Engineer: The target is the glutamine amidotransferase type-2 domain of rat asparagine synthetase.

Target sequence: CGIWALFGSDDCLSVQCLSAMKIAHRGPDAFRFENVNGYTNCCFGFHRLAVVDPLFGMQPIRVRKYPYLWLCYNGEIYNHKALQQRFEFEYQTNVDGEIILHLYDKGGIEKTICMLDGVFAFILLDTANKKVFLGRDTYGVRPLFKALTEDGFLAVCSEAKGLVSLKHSTTPFLKVEPFLPGHYEVLDLK

Starting minibinder: EKKLSYSELVAVLMAIVYFNPYNKELIDKLHKEVIKNIDVEKHLDEAKEFLKQYFSPKTVDKIAKRFKKWLKENQ

Predicted structure:
């Protein structure tokens, strides 16, 4: 799977969509691009192989219980069923990453990261609190790259090549860098 | 701002029509970016070839077929 997100871009939607398509080799059978209503220049891209249940397997992951949360996730959460049973969470999808939404809503990002056992990279948007969270597993098995410009444009992608076409003449990206393994980051939306 | 070629603009619209058919607002916004200056049918073959860089030939054929139907319904 490939995940991609952009927050605060002034590129047109066609450029944003094309940039998201550039990581299609991570999943050439399915592609999804979503702009976030009510937020100019917030969008997500996702690639994967085709599955039997595409509605519940496509990202961004959203559940009706938390309409303010948008999640793009690549990985495997080994303990998701144990956590689901422990806290009696009711799932709406068949994706293990849904556990991230439930844990975040219950106890926030720090407790979420501490409770997860797996390999993962994720991008979580909370529109109610106007925050973006990035997270990556301790060993960095799933890749994640970010670019943050001085003017506050944030771009995040599974691969660096998904970020380079977004370079903007008025606010050039300072650098594309790997997101550190075993870390999470909290960024405010402007 | 980076500008896309006409075939790239058409290719993006084709992909979104196929993969995100229920997101009418997104499709409309992308369509408006395309129709300003472009004869879409003139660029279909080039756009189809462009999409093969990202998707399998079978998937690209399905994208193109869906897009031709969409054009008739929206033109």
């Amino acid at each position: 799977c490939g995940i991609w997100a952009l927050f605060g871009s002034d590129d047109c939607l066609s450029v944003q969509c094309l940039s998201a398509m550039k990581i299609a080799h991570r999943g050439p059978d399915a592609f999804r691009f979503e702009n976030v209503n009510g937020y100019t220049n917030c969008c997500f891209g996702f690639h994967r192989l085709a599955v039997v249940d595409p509605l519940f397997g496509m990202q961004p992951i959203r559940v009706r219980k938390y309409p303010y949360l948008w999640l793009c996730y690549n990985g495997e959460i080994y303990n998701h069923k144990a956590l689901q049973q422990r806290f009696e969470f009711e799932y709406q999808t068949n994706v293990d990453g849904e556990i991230i939404l439930h844990l975040y809503d219950k106890g926030g990002i720090e407790k979420t990261i501490c409770m997860l056992d797996g390999v993962f990279a994720f991008i979580l948007l909370d529109t109610a609190n106007k925050k973006v969270f990035l997270g990556r597993d301790t060993y960095g098995v799933r890749p994640l790259f970010k670019a943050l410009t001085e003017d506050g444009f944030l771009a995040v992608c599974s691969e660096a090549k998904g970020l380079v076409s977004l370079k903007h003449s008025t606010t050039p990206f300072l650098k594309v860098e790997p997101f550190l393994p075993g870390h999470y980051e909290v960024l405010d939306l402007k | 701002e980076k500008k896309l070629s006409y075939s790239e603009l058409v290719a993006v619209l084709m992909a979104i029509v196929y993969f995100n058919p229920y997101n009418k607002e997104l499709i409309d916004k992308l369509h408006k970016e395309v129709i300003k200056n472009i004869d879409v049918e003139k660029h279909l073959d080039e756009a189809k070839e462009f999409l093969k860089q990202y998707f399998s030939p079978k998937t690209v054929d399905k994208i193109a077929k869906r897009f031709k139907k969409w054009l008739k319904e929206n033109q």

All structures and binding outcomes here come from computation, not from experiments.

The first mutant changes the binder's E to S at position 25 and E to P at position 33. What happens?

Analyst: E25 only grazes target N37, while E33 rests against target C12 and L13 and hydrogen-bonds to L13 and S14. The pair is predicted to be harmless but no improvement, so the starting design remains the current lead. S25 has no lasting contact, and P33 just brushes target S14. The contacts don't explain why losing those bonds costs so little.

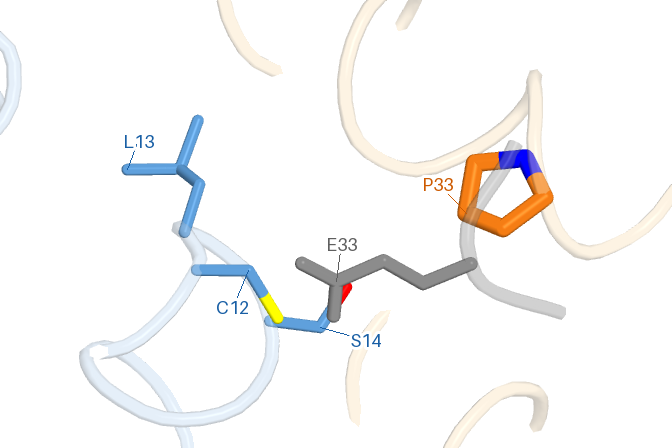
E to P at position 33 beside target C12, L13 and S14, with the old side chain gray, the new one orange and target residues blue. These views use one predicted model apiece and draw its polar contacts as dashes; the description keeps to bonds found in a majority of the models.

Engineer: What about K to R at position 29?

Analyst: K29, in the second helix, lies against target L13. The modelled interface improves, and this becomes the current lead. Arginine keeps that contact and adds a hydrogen bond to target N35, probably because its guanidinium group reaches farther and offers more donors.

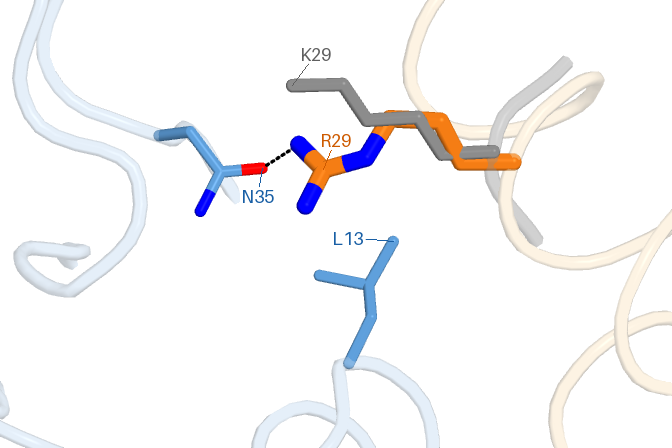
K to R at position 29, with target L13 and N35.

Engineer: And E to Q at position 33 with E to K at position 41?

Analyst: E33 hydrogen-bonds to target S14 and the L13 backbone; E41 has no stable contact. This mutant scores below the current lead. Q33 merely skims target C12 and S14, and binder R29 loses its bond to target N35. Those losses may contribute, though proline was tolerated at 33 earlier and neither mutation is isolated.

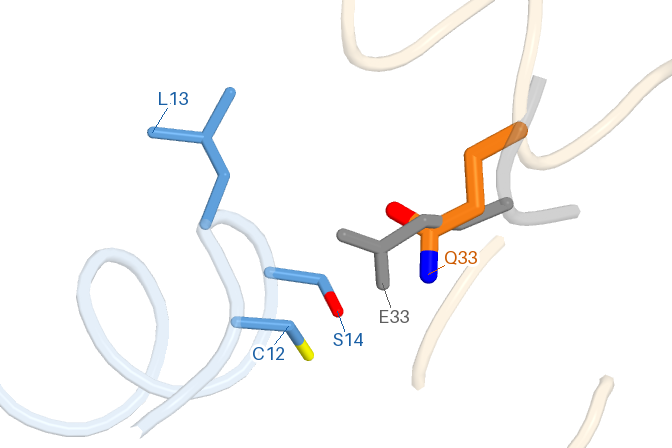
E to Q at position 33, with target C12, L13 and S14.

Engineer: How about L to V at position 44 and F to W at position 55?

Analyst: L44 makes no sustained contact, and F55, in a loop, touches target A24. The pair is expected to help and is carried forward. V44 stays off the interface, while W55 spreads over target M21, A24, P28 and F31. The larger indole plausibly covers this hydrophobic patch better, although valine could contribute indirectly.

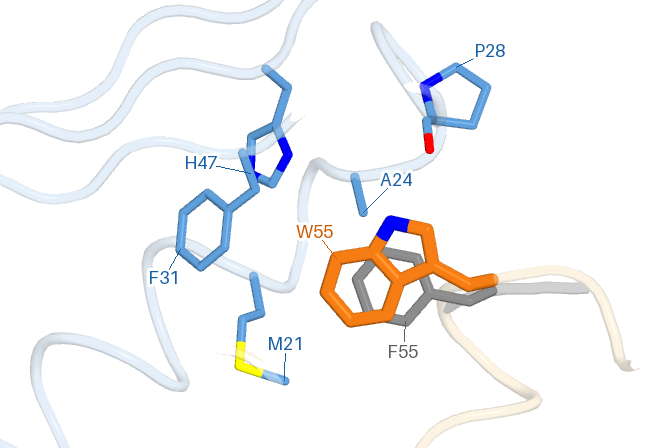
F to W at position 55, with target M21, A24, P28, F31 and H47.

Engineer: What does K to W at position 2 do?

Analyst: K2 lightly brushes target V15, K167 and H168. The mutation is predicted to be harmful. Tryptophan lies along target K167 to S169 and makes hydrogen bonds to the backbone there, but binder L30 loses target C17 and binder Y54 loses its bond to target K22. The peripheral gain may come at the expense of the central fit.

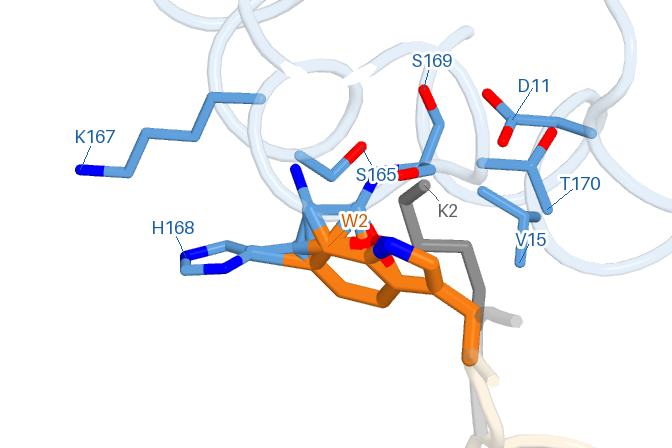
K to W at position 2, with target residues including V15, K167, H168 and S169.

Engineer: Next, L to W at position 4 and F to M at position 19?

Analyst: L4 sits against target S14, V15 and L18, and F19 against target A30 and F31. By the model, this mutant is far less likely to bind. It has no reliable placement on the target, so new contacts can't be read. Crowding by tryptophan and loss of the ring at 19 are both possible causes.

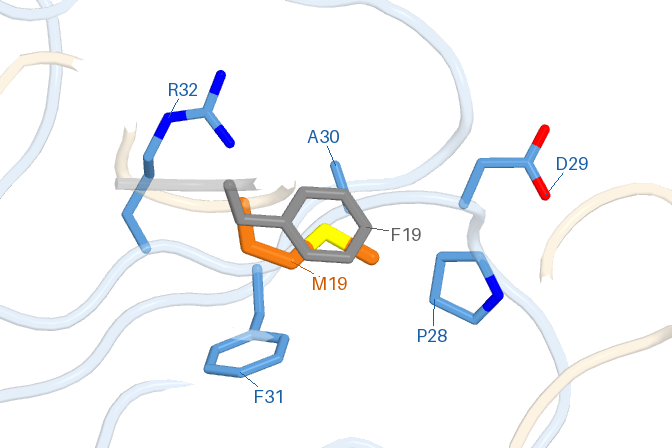
F to M at position 19, with target P28 through R32.

Engineer: Suppose F to M at position 19 comes with L to M at position 30?

Analyst: F19 covers target A30 and F31; L30 meets target L13, S14 and C17. The modelled interface deteriorates. M19 loses target A30, and M30 loses target S14. Flexible methionines may fill these sites less snugly than a flat ring and a branched chain, but their effects can't be separated.

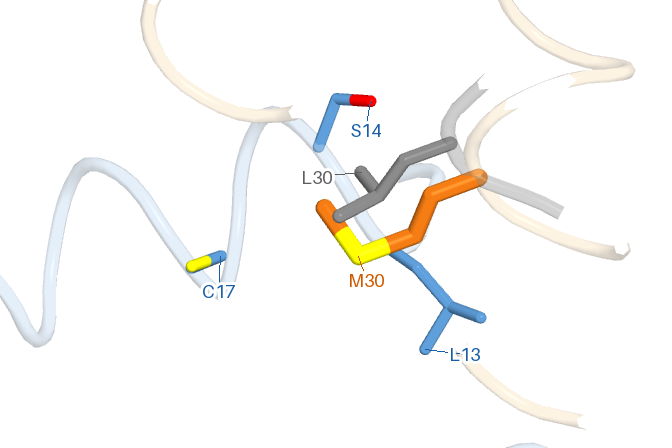
L to M at position 30, with target L13, S14 and C17.

Engineer: What of L to M at position 26 with E to Q at position 33?

Analyst: L26 bridges target L13 and F33, while binder E33 touches target C12 and bonds to the L13 and S14 backbone and to S14's side chain. Together they are expected to hurt. M26 loses target L13, and Q33 retains only a bond to target S14. Neutral glutamine may suit the backbone NH groups at the start of this target helix less well than a carboxylate, though methionine could share the blame.

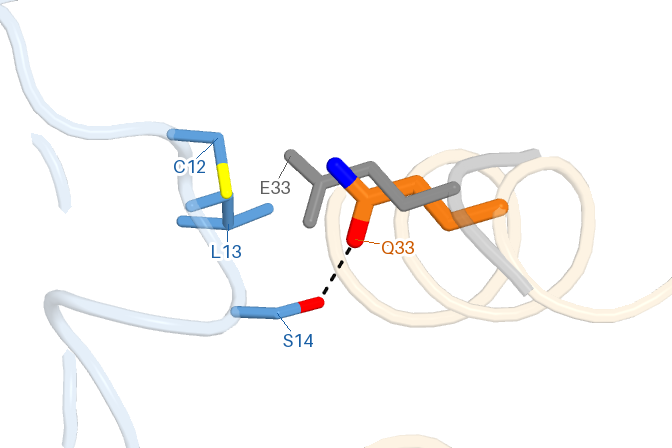
E to Q at position 33, beside target C12, L13 and S14.

Engineer: And Y to H at position 6 with I to S at position 35?

Analyst: Neither old residue touches the target consistently. The mutant scores slightly above the current lead and replaces it. The new residues make no lasting contact either; elsewhere, binder V12 gains target M21 and binder L30 loses target C17. That exchange doesn't clearly explain the small gain.

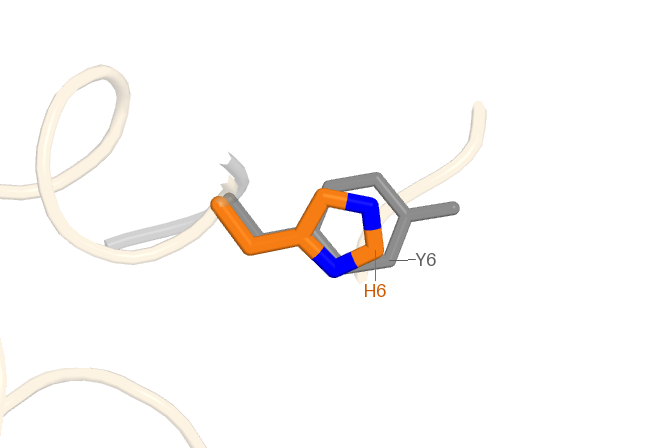
Y to H at position 6, with no target residue near enough to draw.

Engineer: How do N to D at position 20 and E to P at position 33 fare?

Analyst: N20 hydrogen-bonds to the backbone of target F31 and F33 and leans on R32; binder E33 bonds to target L13 and S14. The modelled interface deteriorates sharply. D20 forms a salt bridge with target R32 but loses the backbone bonds, and P33 hardly reaches target S14. Asparagine both donates and accepts hydrogen bonds, which probably suits this strand better than aspartate's acceptors alone. Proline may also disturb the binder's second helix.

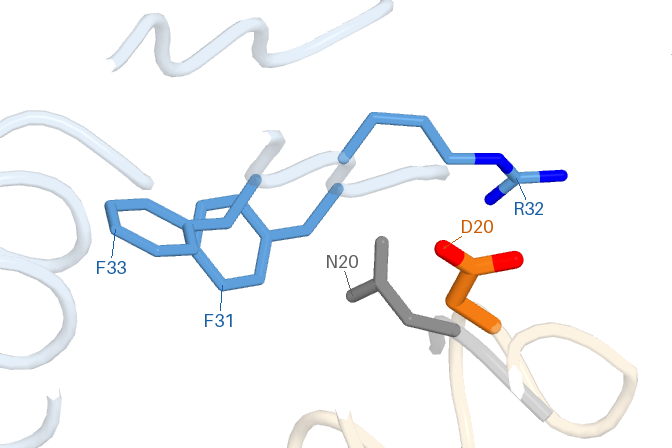
N to D at position 20, with target F31, R32 and F33.

Engineer: What about N to I at position 20 and W to F at position 55?

Analyst: N20 bonds to that target strand, and W55 covers target M21, A24, P28 and F31. This pair is predicted to be very harmful. I20 touches target F31 through F33 without hydrogen bonds, and F55 reaches only target M21 and H25. Lost polar pairing and reduced hydrophobic coverage may both matter.

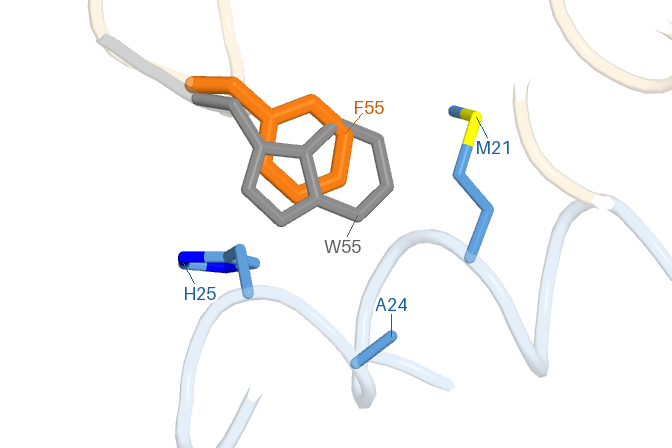
W to F at position 55, with target M21, A24 and H25 and the old binder overlaid on the new pose.

Engineer: And N to Y at position 20 with W to M at position 55?

Analyst: Again, N20 holds the target strand's backbone and W55 the patch around target M21. The mutant scores far below the current lead. No dependable binding arrangement emerges, so it is only an inference that bulky tyrosine can't reproduce the amide's bonds and methionine can't replace the broad ring.

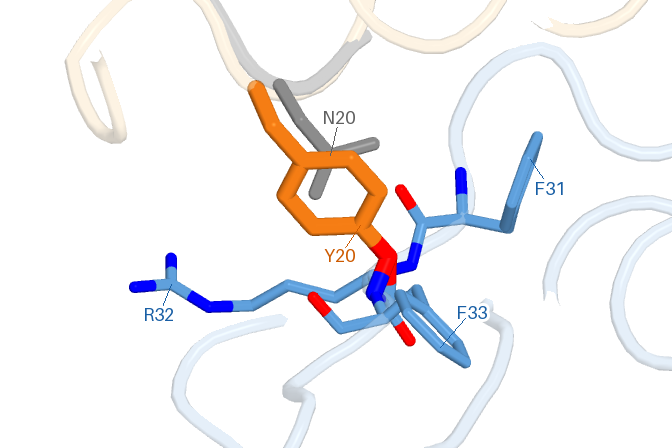
N to Y at position 20, with target F31, R32 and F33.

Engineer: What follows from E to H at position 1 and K to R at position 2?

Analyst: E1 touches target K167 and bonds to it through its own backbone; K2 just grazes the same residue. The modelled interface is about as good as before, so the current lead stays. H1 now bonds to the backbone of target D10, while R2 sits near the similarly charged target K22. This end of the binder seems able to trade contacts with little net effect.

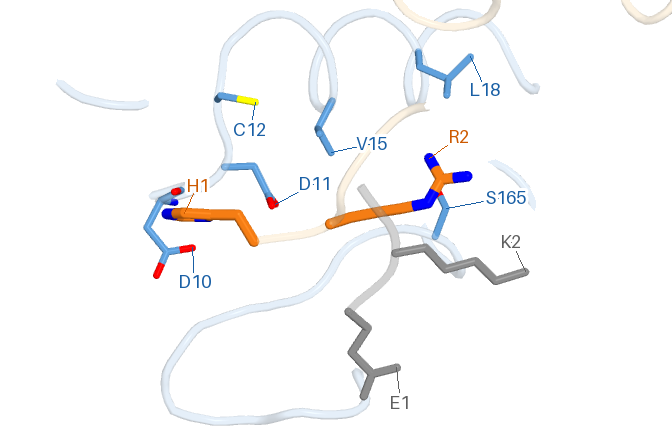
E to H at position 1 and K to R at position 2, with target residues including D10, D11 and C12 and the old binder overlaid on the new pose.

Engineer: How about F to R at position 19 and E to P at position 33?

Analyst: F19 rests on target A30 and F31, and E33 bonds to target L13 and S14. Binding becomes much less likely, by the model, and the binder's placement is uncertain. A charge on that nonpolar patch is a plausible cause, though proline may add to the cost.

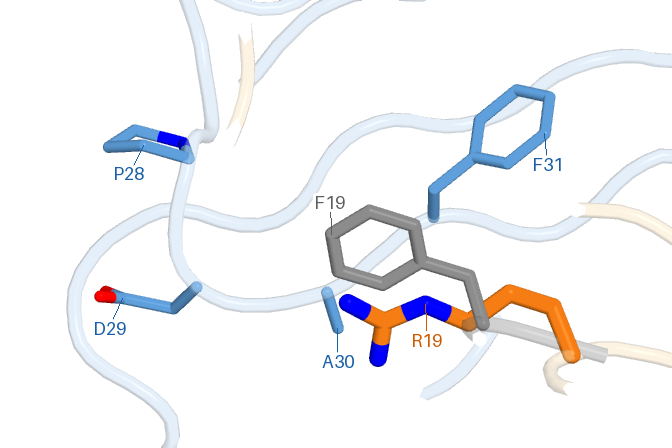
F to R at position 19, with target P28 through F31.

Engineer: And F to W at position 19 with L to W at position 51?

Analyst: F19 contacts target A30 and F31, while L51 scarcely reaches target M21. These mutations are expected to hurt. W19 adds target D29 and W51 settles against target M21, but binder V12 loses target C17 and M21, and binder I16 loses target F31. The added bulk may displace the first helix.

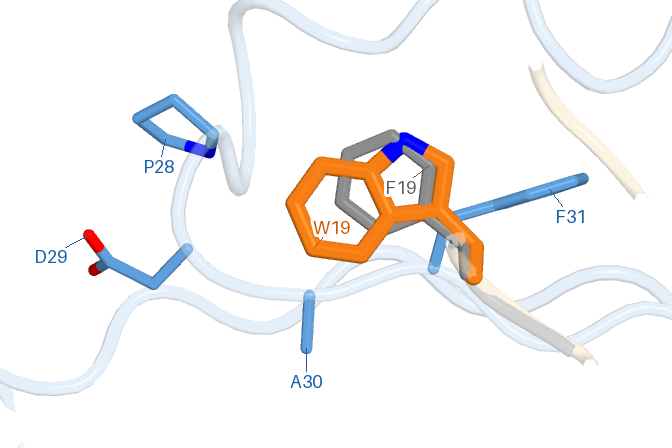
F to W at position 19, with target P28 through F31.

Engineer: Which design comes out best overall?

Analyst: The one carrying Y to H at position 6, K to R at position 29, I to S at position 35, L to V at position 44 and F to W at position 55. It scores far above the start, with a confidently predicted interface.

Final sequence: EKKLSHSELVAVLMAIVYFNPYNKELIDRLHKEVSKNIDVEKHVDEAKEFLKQYWSPKTVDKIAKRFKKWLKENQ

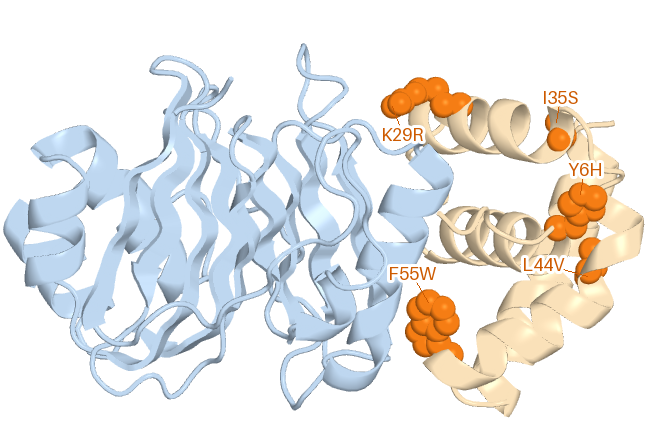
The final complex, with the target pale blue, the binder pale orange and side chains that differ from the start as orange spheres.

Engineer: So what does this target want from a binder?

Analyst: The predictions favor a fitted hydrophobic face. Binder L4, V12, A15, I16, L26, L30, F50 and Y54 cover the target helix from L13 to K22. Phenylalanine at 19 suits target A30 and F31, and tryptophan at 55 spans target M21, A24, P28 and F31.

They also favor specific polar partners: asparagine at 20 for the target strand's backbone, arginine at 29 for target N35 and, less certainly, glutamate at 33 for target L13 and S14. Only arginine's benefit is isolated; the other preferences rest on paired mutations.

They argue against replacing N20, shrinking W55, putting a charge at 19, using methionine at 19, 26 or 30, and adding tryptophan at 2, 4, 19 or 51. In these models, extra local contact tends not to pay when it unsettles the rest of the interface.